Fitting an antibody Fv to the UPF0235 protein IPJ05_13150, one mutation at a time

The difficulty with this site is that it is greasy and charged at once. The target, UPF0235 protein IPJ05_13150 from an unclassified Nitrosomonas, offers an oily patch made of Met1, Cys4, Leu6, Leu12 and Pro89, with Leu91 and Phe92 further along. Beside it runs a loop stretch, Gln84 to Asn88, whose exposed backbone wants hydrogen-bonding partners. Acidic residues sit around these: Asp8, Asp58, Glu94 and Glu96. A binder has to bury the oil, satisfy the polar backbone and avoid putting the wrong charge in the wrong place.

Target sequence: MNWCRLEDSGKLILSLYIQPGAKNTRFAGLHGDALKISLSAPPVEGKANKVLIRFLADCFQVAVKQVNIKRGKHSRYKIVEIEQSTINPSLFLESEPS

The binder is an antibody Fv with two chains, VH and VL, each numbered sequentially from its own first residue.

Starting design: VH: EVQLQESGPSLVKPSQTLSLTCSVTGDSITSGFWSWIRKFPGNKLEYMGYIYREEYTYYHPSLKSRISITRDTSKNQYYLQLNSVTTEDTATYYCARNAPVYWGQGTSVTVSS VL: DIVLTQSPATLSVTPGDSVSLSCRASQSVESFLHWYQQKSHESPRLLIKYAKVRMSGIPSRFSGSGSGTDFTLSINSVETEDFGMYFCQQLTDKSFTFGGGTKLEIK

A model of the two together, with the target as the first chain:
């Protein structure tokens, strides 16, 4: 998976593309080599980043403090670390349209 | 702590629909991934599918024509429906959270005339 | 689908023995592989996540190793409570395929 790496420590490293100002917060497939997330948040950095962190913590079943934006706090392209998850990141790609 | 409990019939006739309920306590089913997994006689495990956020679902391709996973957030329950069962669907059925970390106790279902 | 082949199908040992259980994938799963234990009349329990990361509460005698296609679950000094079924599961393709299992039984 080009958008996801797993370190030996069990830490997940995600490459994300963020689209703020969406109606609903959800995974939205791939955008290049990044996993796309539509955020239901205004395009204001602090608010969008908070919504993103809470969304990822929920999806990866970890505490908010276990989700860290490592790069791209000011960018739509972000590198995010997730510590001690057991979730398979491939669950977030749509496999079948309904 | 999250707990999952399966309920439903233990015997179903061929061609009928198998319907199982998973009751969840200790967390809300509005968040995370909620799965059904079954174990056949002979100890083979099969991942059947999942439901998460706003009823997004995934079904294993071999089951796609027959399976439905739904939820009722007001009861904190999610459901398995498997149509047109045959004796090959005889198994212990587990509900599970995530991929999976938490498993229910399992419920044995026999498909027999 | 990614096929996981576990061997041996049955492993008979005396308590105190050290053992290794094999899981081989038909194509690379990188490190996205989990190990489960299932004792008689119990639900499966996650032992090792991501090939080598031990879950909280799992005794240190359990360890996982490998990446790509070849994976090993090791049990150093088997205890009587360890007898049962062991399954691997791949997490890279959405079929989330399980291996056929290895039964660990008393010799």
């Amino acid at each position: 998976m080009n958008w996801c790496r797993l370190e030996d420590s069990g830490k997940l490293i995600l490459s994300l593309y963020i689209q703020p100002g969406a109606k609903n917060t959800r995974f939205a497939g791939l955008h290049g080599d990044a996993l796309k997330i539509s955020l239901s948040a205004p395009p204001v950095e602090g608010k969008a980043n908070k919504v993103l962190i809470r969304f990822l913590a929920d999806c990866f079943q970890v505490a908010v403090k276990q989700v860290n934006i490592k790069r791209g706090k000011h960018s739509r392209y972000k590198i995010v670390e997730i510590e001690q998850s057991t979730i398979n990141p491939s669950l977030f790609l749509e496999s079948e349209p309904s | 702590e999250v707990q999952l409990q399966e309920s439903g019939p233990s015997l179903v006739k061929p061609s009928q629909t198998l319907s199982l309920t998973c009751s969840v306590t200790g967390d809300s089913i509005t968040s995370g991934f909620w799965s059904w997994i079954r174990k056949f006689p002979g100890n083979k495990l099969e991942y059947m599918g999942y439901i998460y956020r706003e009823e997004y679902t995934y079904y294993h391709p071999s089951l796609k024509s027959r399976i439905s996973i739904t939820r009722d957030t007001s009861k904190n329950q999610y459901y398995l429906q498997l149509n047109s069962v045959t004796t090959e669907d005889t198994a212990t059925y587990y509900c599970a959270r995530n991929a999976p970390v938490y498993w229910g106790q399992g419920t044995s279902v026999t498909v027999s005339s | 689908d990614i096929v996981l082949t576990q061997s041996p199908a049955t492993l008979s040992v005396t308590p105190g023995d050290s053992v290794s259980l094999s899981c081989r994938a038909s194509q690379s799963v990188e490190s996205f592989l989990h190990w489960y234990q299932q004792k008689s009349h119990e639900s499966p329990r996650l032992l090792i996540k991501y090939a080598k990361v031990r879950m909280s509460g799992i005794p240190s005698r359990f360890s996982g190793s490998g990446s790509g296609t070849d994976f090993t679950l090791s049990i150093n000094s088997v205890e009587t409570e360890d007898f049962g079924m062991y399954f691997c599961q791949q997490l890279t393709d959405k079929s989330f395929t399980f291996g056929g299992g290895t039964k660990l039984e008393i010799k």

Everything below, structures and outcomes alike, comes from computer prediction and scoring of the interface, not from measurement. Each mutant carried one mutation and was compared with the current lead, which at first was the starting design.

The first mutation was V101L in VH. Val101 sits in CDR-H3, where it packed against the target's Thr86. The mutant came out level with the current lead by the score, so the lead stayed as it was. Leu101 made only slight contact with Thr86. The extra bulk apparently brought no useful new surface, though it did no clear harm either.

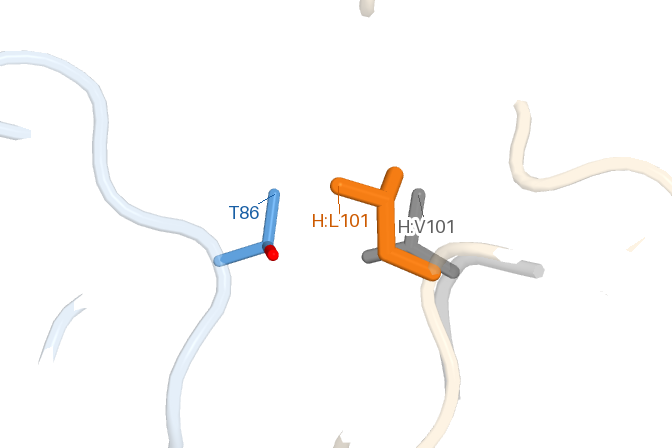
Close-up of V101L in VH, with the old side chain in gray, the new one in orange and the target's Thr86 in blue. Only one of the repeated predictions is pictured each time, with dashes for its possible hydrogen bonds; the text goes by what most predictions agree on, which may be fewer bonds.

Next came F32L in VL. Phe32, in CDR-L1, lay over the target's Met1, Leu6 and Pro89. This mutant was far inferior by the score, and the lead was kept. The model no longer placed residue 32 with confidence. Leucine is still oily but smaller and not aromatic, so it probably covers too little of the patch.

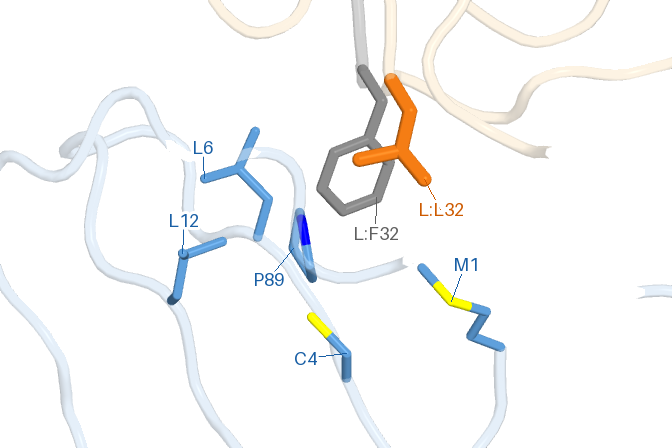
Close-up of F32L in VL, with the target's Met1, Cys4, Leu6, Leu12 and Pro89.

Y50D in VL followed. Tyr50, in CDR-L2, did two jobs: its ring packed against Leu6, Leu12, Ser85 and Thr86, and its side chain hydrogen-bonded to the backbone of Ser85 and Ile87. By the score the mutant was far inferior, and it was dropped. No trustworthy position emerged for Asp50. A short, negatively charged side chain likely cannot replace an aromatic ring against leucines.

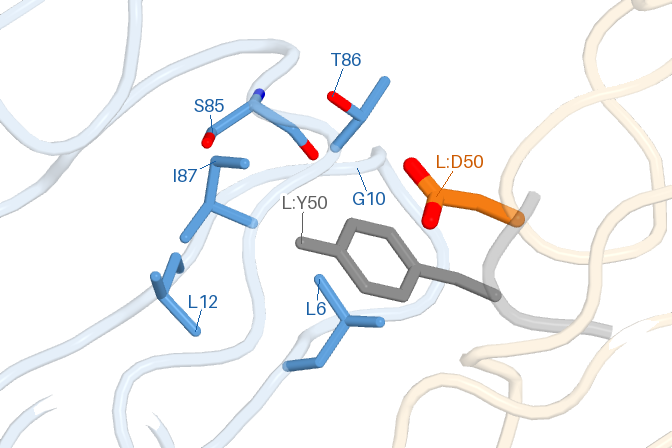
Close-up of Y50D in VL, with the target's Leu6, Gly10, Leu12, Ser85, Thr86 and Ile87.

The mutation T92D, also in VL, changed a CDR-L3 residue with little to lose on paper: Thr92 made only marginal contact with the target's Asn88 and Ser90. The score nevertheless put the mutant in an inferior place, and the current lead held. Asp92 was not positioned reliably. The added negative charge may be unwelcome here, but the few contacts lost do not explain the result by themselves.

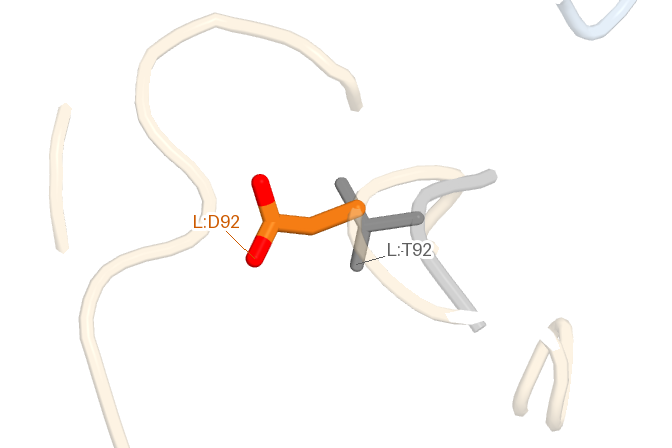
Close-up of T92D in VL, where no target residue is close enough to be drawn.

In VH, N98Y was tried in CDR-H3. Asn98 packed against the target's Gln61 and Ile87. Neither superior nor inferior by the score, the mutant left the lead unchanged. Tyr98 kept Ile87 and reached Leu91 but gave up Gln61, while VL Tyr50 picked up packing on Gly10. One plausible reading is that the larger ring's new oily contact was offset by the one it lost.

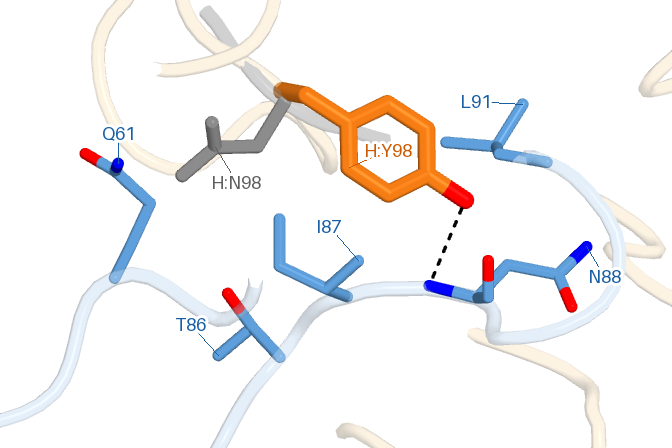
Close-up of N98Y in VH, with the target's Gln61, Thr86, Ile87, Asn88 and Leu91.

G32A in VH was a very small change, a single methyl group in CDR-H1. Gly32 lay close to Asp58 and Gln61 on the target without engaging either much. The mutant was inferior by the score, and the lead stood. Oddly, Ala32 packed more firmly on Gln61 than glycine had. The contacts therefore don't account for the drop; limited room for any side chain is a possible cause.

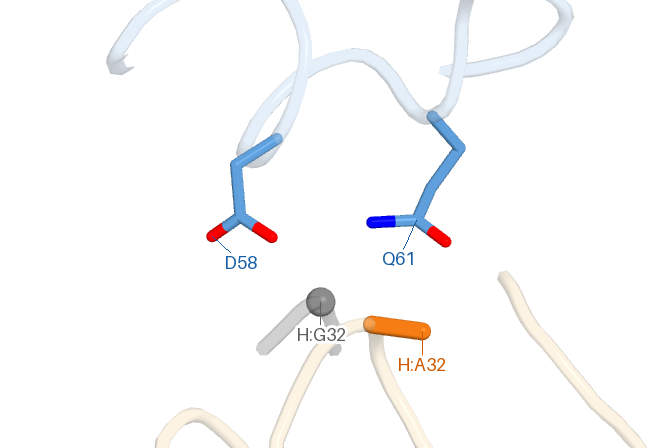
Close-up of G32A in VH, with the target's Asp58 and Gln61.

F32P returned to VL position 32, where Phe32 was still covering Met1, Leu6 and Pro89. Here too the score was far inferior to that of the current lead, which carried on. Pro32 had no dependable placement in the model. Proline is oily but small, and it lacks the aromatic face, so the likely problem is the same as with leucine.

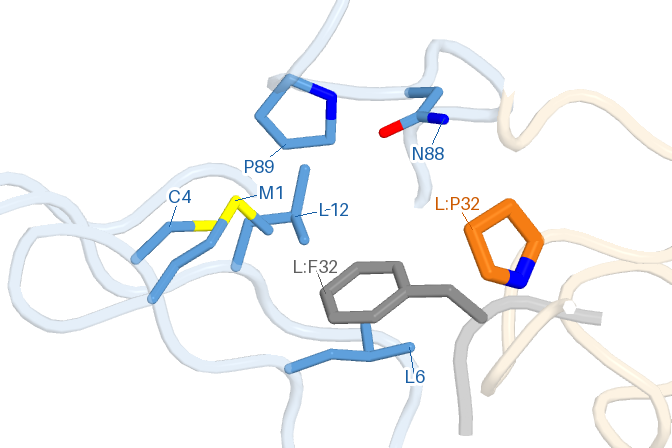
Close-up of F32P in VL, with the target's Met1, Cys4, Leu6, Leu12, Asn88 and Pro89.

F96Y in VL added one hydroxyl to a CDR-L3 ring. Phe96 packed against the target's Asn88 and Leu91. The result was inferior by the score, and phenylalanine was retained. Tyr96 held on to Leu91 but lost Asn88. Elsewhere, VL Tyr50 let go of Leu12, while VH Tyr56 gained packing on Ser95. The added polar group probably suits this oily contact less well.

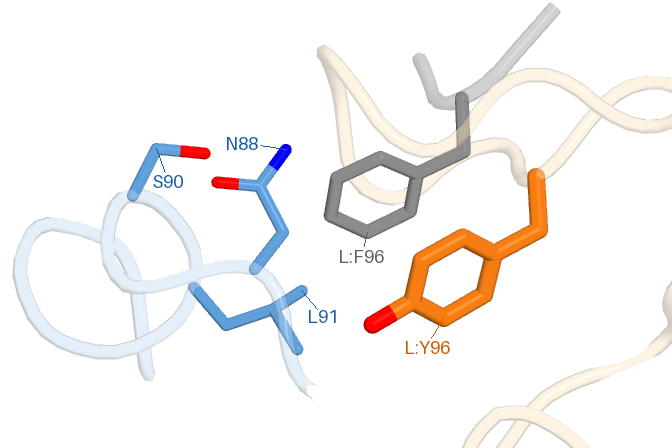
Close-up of F96Y in VL, with the target's Asn88, Ser90 and Leu91.

V101Q took VH position 101 in a polar direction, starting again from Val101 packed on Thr86. The score could not separate the mutant from the current lead, which was left in place. Gln101 swapped the packing for a hydrogen bond to Thr86. In addition, VH Ser31 hydrogen-bonded to Gln61 and VH Ala99 packed on Thr86. Threonine has both a methyl and a hydroxyl group, which may be why it accepts either kind of partner.

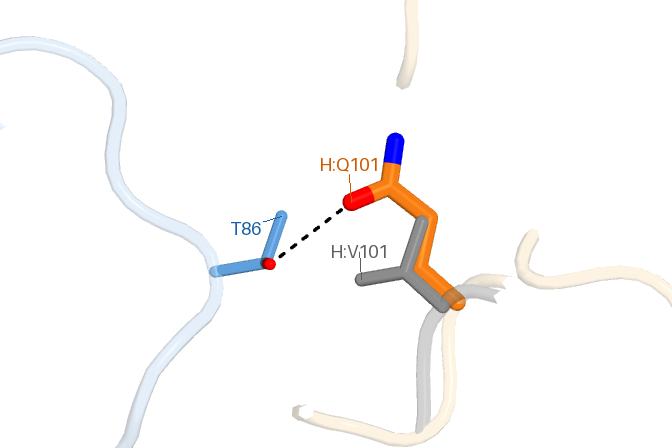
Close-up of V101Q in VH, with the target's Thr86.

L91I in VL exchanged one oily side chain for another of the same size but different shape. In CDR-L3, Leu91 packed against the target's Asn88, and its backbone hydrogen-bonded to Asn88 and Ser90. This mutant was superior by the score and became the current lead. Ile91 kept the packing and the backbone bond to Asn88 but lost the one to Ser90. VL Phe32 now also packed on Asn88, VH Ala99 packed on Thr86, and the backbone of VH Asn98 bonded to Gln61. Against that, VH Phe33 and Tyr50 lost their packing on Leu91, and VH Arg97 its hydrogen bond to Gln61. With gains and losses this mixed, the contacts give no clean reason for the improvement.

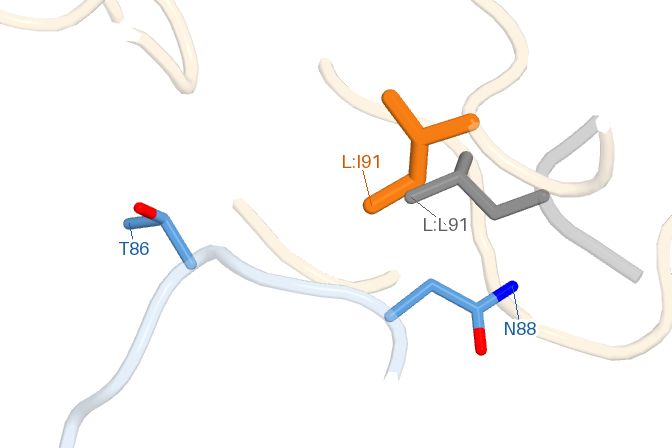
Close-up of L91I in VL, with the target's Thr86 and Asn88.

On this new lead, A99Y was made in VH. Ala99, in CDR-H3, packed its small side chain against Thr86. The mutant proved far inferior by the score, and the lead with Ile91 was kept. Tyr99 could not be placed with any certainty. Tyrosine is much larger than alanine, so crowding is the likely trouble.

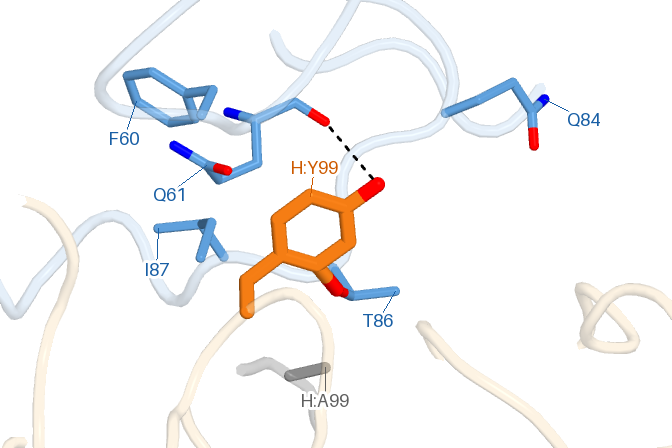
Close-up of A99Y in VH, with the target's Phe60, Gln61, Gln84, Thr86 and Ile87.

Y50R revisited VL position 50 with a long, positively charged side chain. In the current lead, Tyr50 packed on Leu6, Gly10, Ser85 and Thr86 and hydrogen-bonded to the backbone of Ser85 and Ile87. By the score the change was far inferior, and Tyr50 remained. The model gave Arg50 no settled position. Since negative Asp50 fared just as badly, the loss of the aromatic ring looks a likelier cause than the sign of the charge.

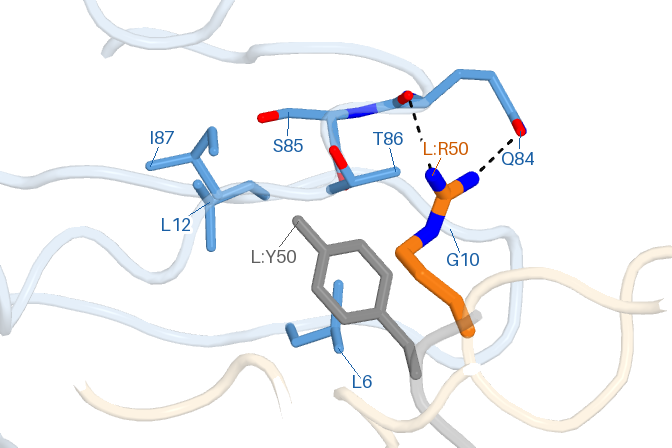
Close-up of Y50R in VL, with the target's Leu6, Gly10, Leu12, Gln84, Ser85, Thr86 and Ile87.

R97E reversed a charge in CDR-H3 of VH. Arg97 only grazed the target's Gln61 in the current lead. Even so, the mutant was far inferior by the score and went no further. Glu97 grazed Gln61 in just the same way, but its surroundings shifted: the backbone bond from VH Asn98 to Gln61, the packing of VL Phe32 on Asn88 and the bond from VL Lys49 to the Ser85 backbone all went. VH Phe33 and Tyr50 regained Leu91, and the backbone of VH Glu55 bonded to that of Ser98. Negative charge seems poorly suited here, perhaps because the target has acidic residues of its own in this region.

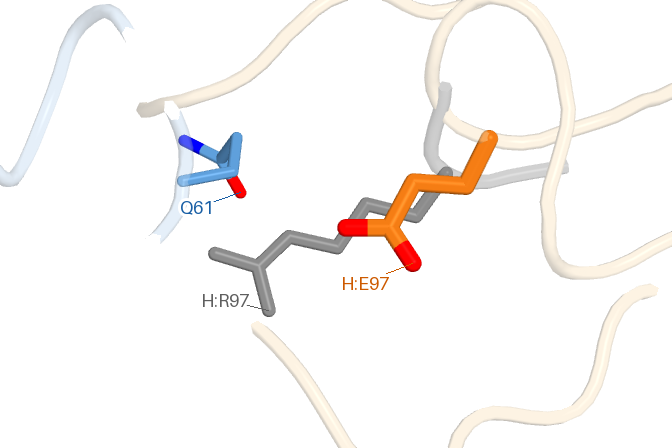
Close-up of R97E in VH, with the target's Gln61.

G32K put a long, positive side chain at VH position 32, where the backbone of Gly32 was hydrogen-bonded to Asp58. The score was far inferior, leaving glycine where it was. Lys32 had no reliable placement. Opposite charges might have been expected to help beside Asp58, so size is the more probable obstacle, in keeping with the weaker showing of alanine.

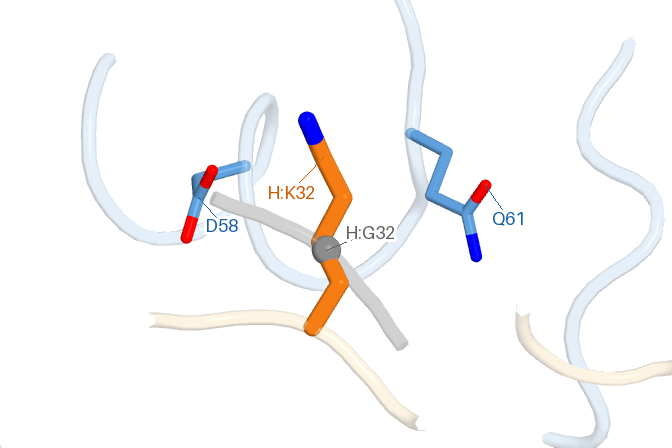
Close-up of G32K in VH, with the target's Asp58 and Gln61.

I91N tested a polar side chain at VL position 91, where Ile91 packed on Asn88 and its backbone hydrogen-bonded to the same residue. Far inferior by the score, the mutant was set aside. Asn91 was left without a confident position. Asparagine is polar where leucine and isoleucine are oily, and that loss of oily character is the probable reason.

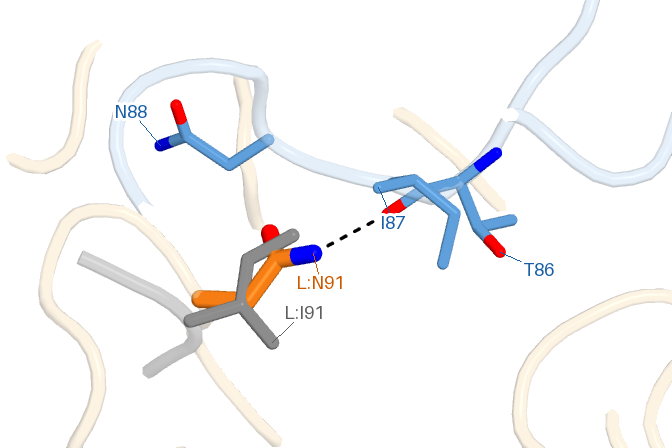
Close-up of I91N in VL, with the target's Thr86, Ile87 and Asn88.

F32W brought a larger aromatic ring system to VL position 32. Phe32 was packing on Met1, Leu6, Asn88 and Pro89. The mutant was superior by the score and took over as the current lead. Trp32 kept Leu6, Asn88 and Pro89, gave up Met1, and added Cys4 and Leu12. One hydrogen bond, from VL Lys49 to the Gln84 backbone, was lost. The broader aromatic surface probably covers the oily patch better.

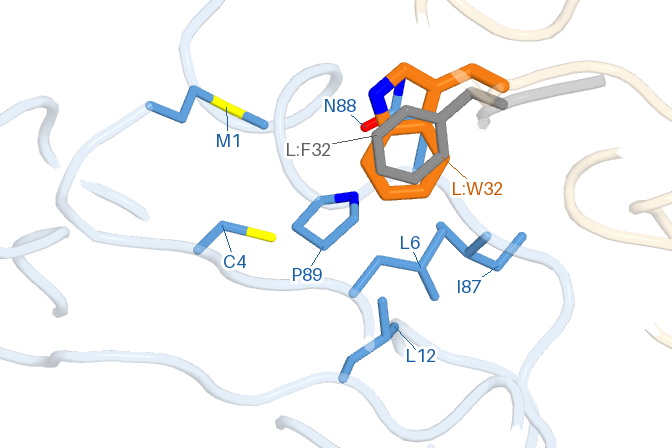
Close-up of F32W in VL, with the target's Met1, Cys4, Leu6, Leu12, Ile87, Asn88 and Pro89.

Y52K in VH replaced a CDR-H2 tyrosine that had only slight contact with the target's Cys59 and Phe92. By the score it was a tie, and Tyr52 stayed. Lys52 formed a salt bridge with Glu96, and VH Ser31 packed on Asp58, but VL Tyr50 lost its hydrogen bond to the Thr86 backbone. That loss may have offset the new charge pairing.

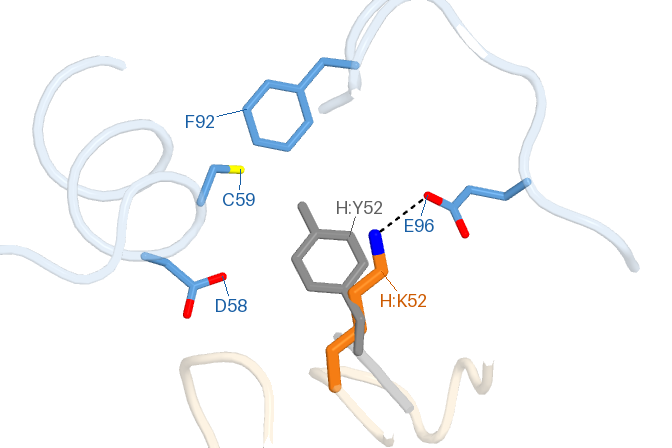
Close-up of Y52K in VH, with the target's Asp58, Cys59, Phe92 and Glu96.

The overall best is therefore the starting design with two VL mutations, L91I and F32W. It is far superior to the start by the score, and its interface is modelled with confidence. Whether it really binds is unknown.

Final design: VH: EVQLQESGPSLVKPSQTLSLTCSVTGDSITSGFWSWIRKFPGNKLEYMGYIYREEYTYYHPSLKSRISITRDTSKNQYYLQLNSVTTEDTATYYCARNAPVYWGQGTSVTVSS VL: DIVLTQSPATLSVTPGDSVSLSCRASQSVESWLHWYQQKSHESPRLLIKYAKVRMSGIPSRFSGSGSGTDFTLSINSVETEDFGMYFCQQITDKSFTFGGGTKLEIK

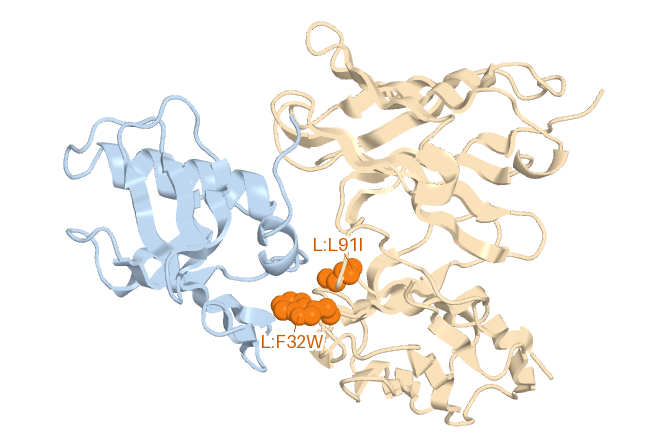
The whole final complex, with the target in pale blue, the binder in pale orange and the side chains that differ from the start as orange spheres.

What this target wants, as far as the predictions favor anything, is a VL-centred interface. Position 32 of VL calls for a large aromatic: tryptophan ranked above phenylalanine, while leucine and proline failed badly. Position 50 should stay tyrosine, which both packs and hydrogen-bonds to the loop backbone; neither charge was tolerated. Position 91 needs an oily side chain, with isoleucine ahead of leucine and asparagine poor. Phenylalanine is preferred to tyrosine at 96, and aspartate is best kept out of 92.

In VH the message is mostly about restraint. Keep glycine at 32, keep alanine at 99 rather than tyrosine, and avoid glutamate at 97. Positions 52, 98 and 101 accepted the changes tried without clear gain or loss, so they look like freer places to explore. The final model also pairs VH Arg53 with Asp58, VL Lys52 with Asp8 and VL Lys94 with Glu94. Those positive side chains suit their acidic partners, but none was mutated, so their importance is still an assumption.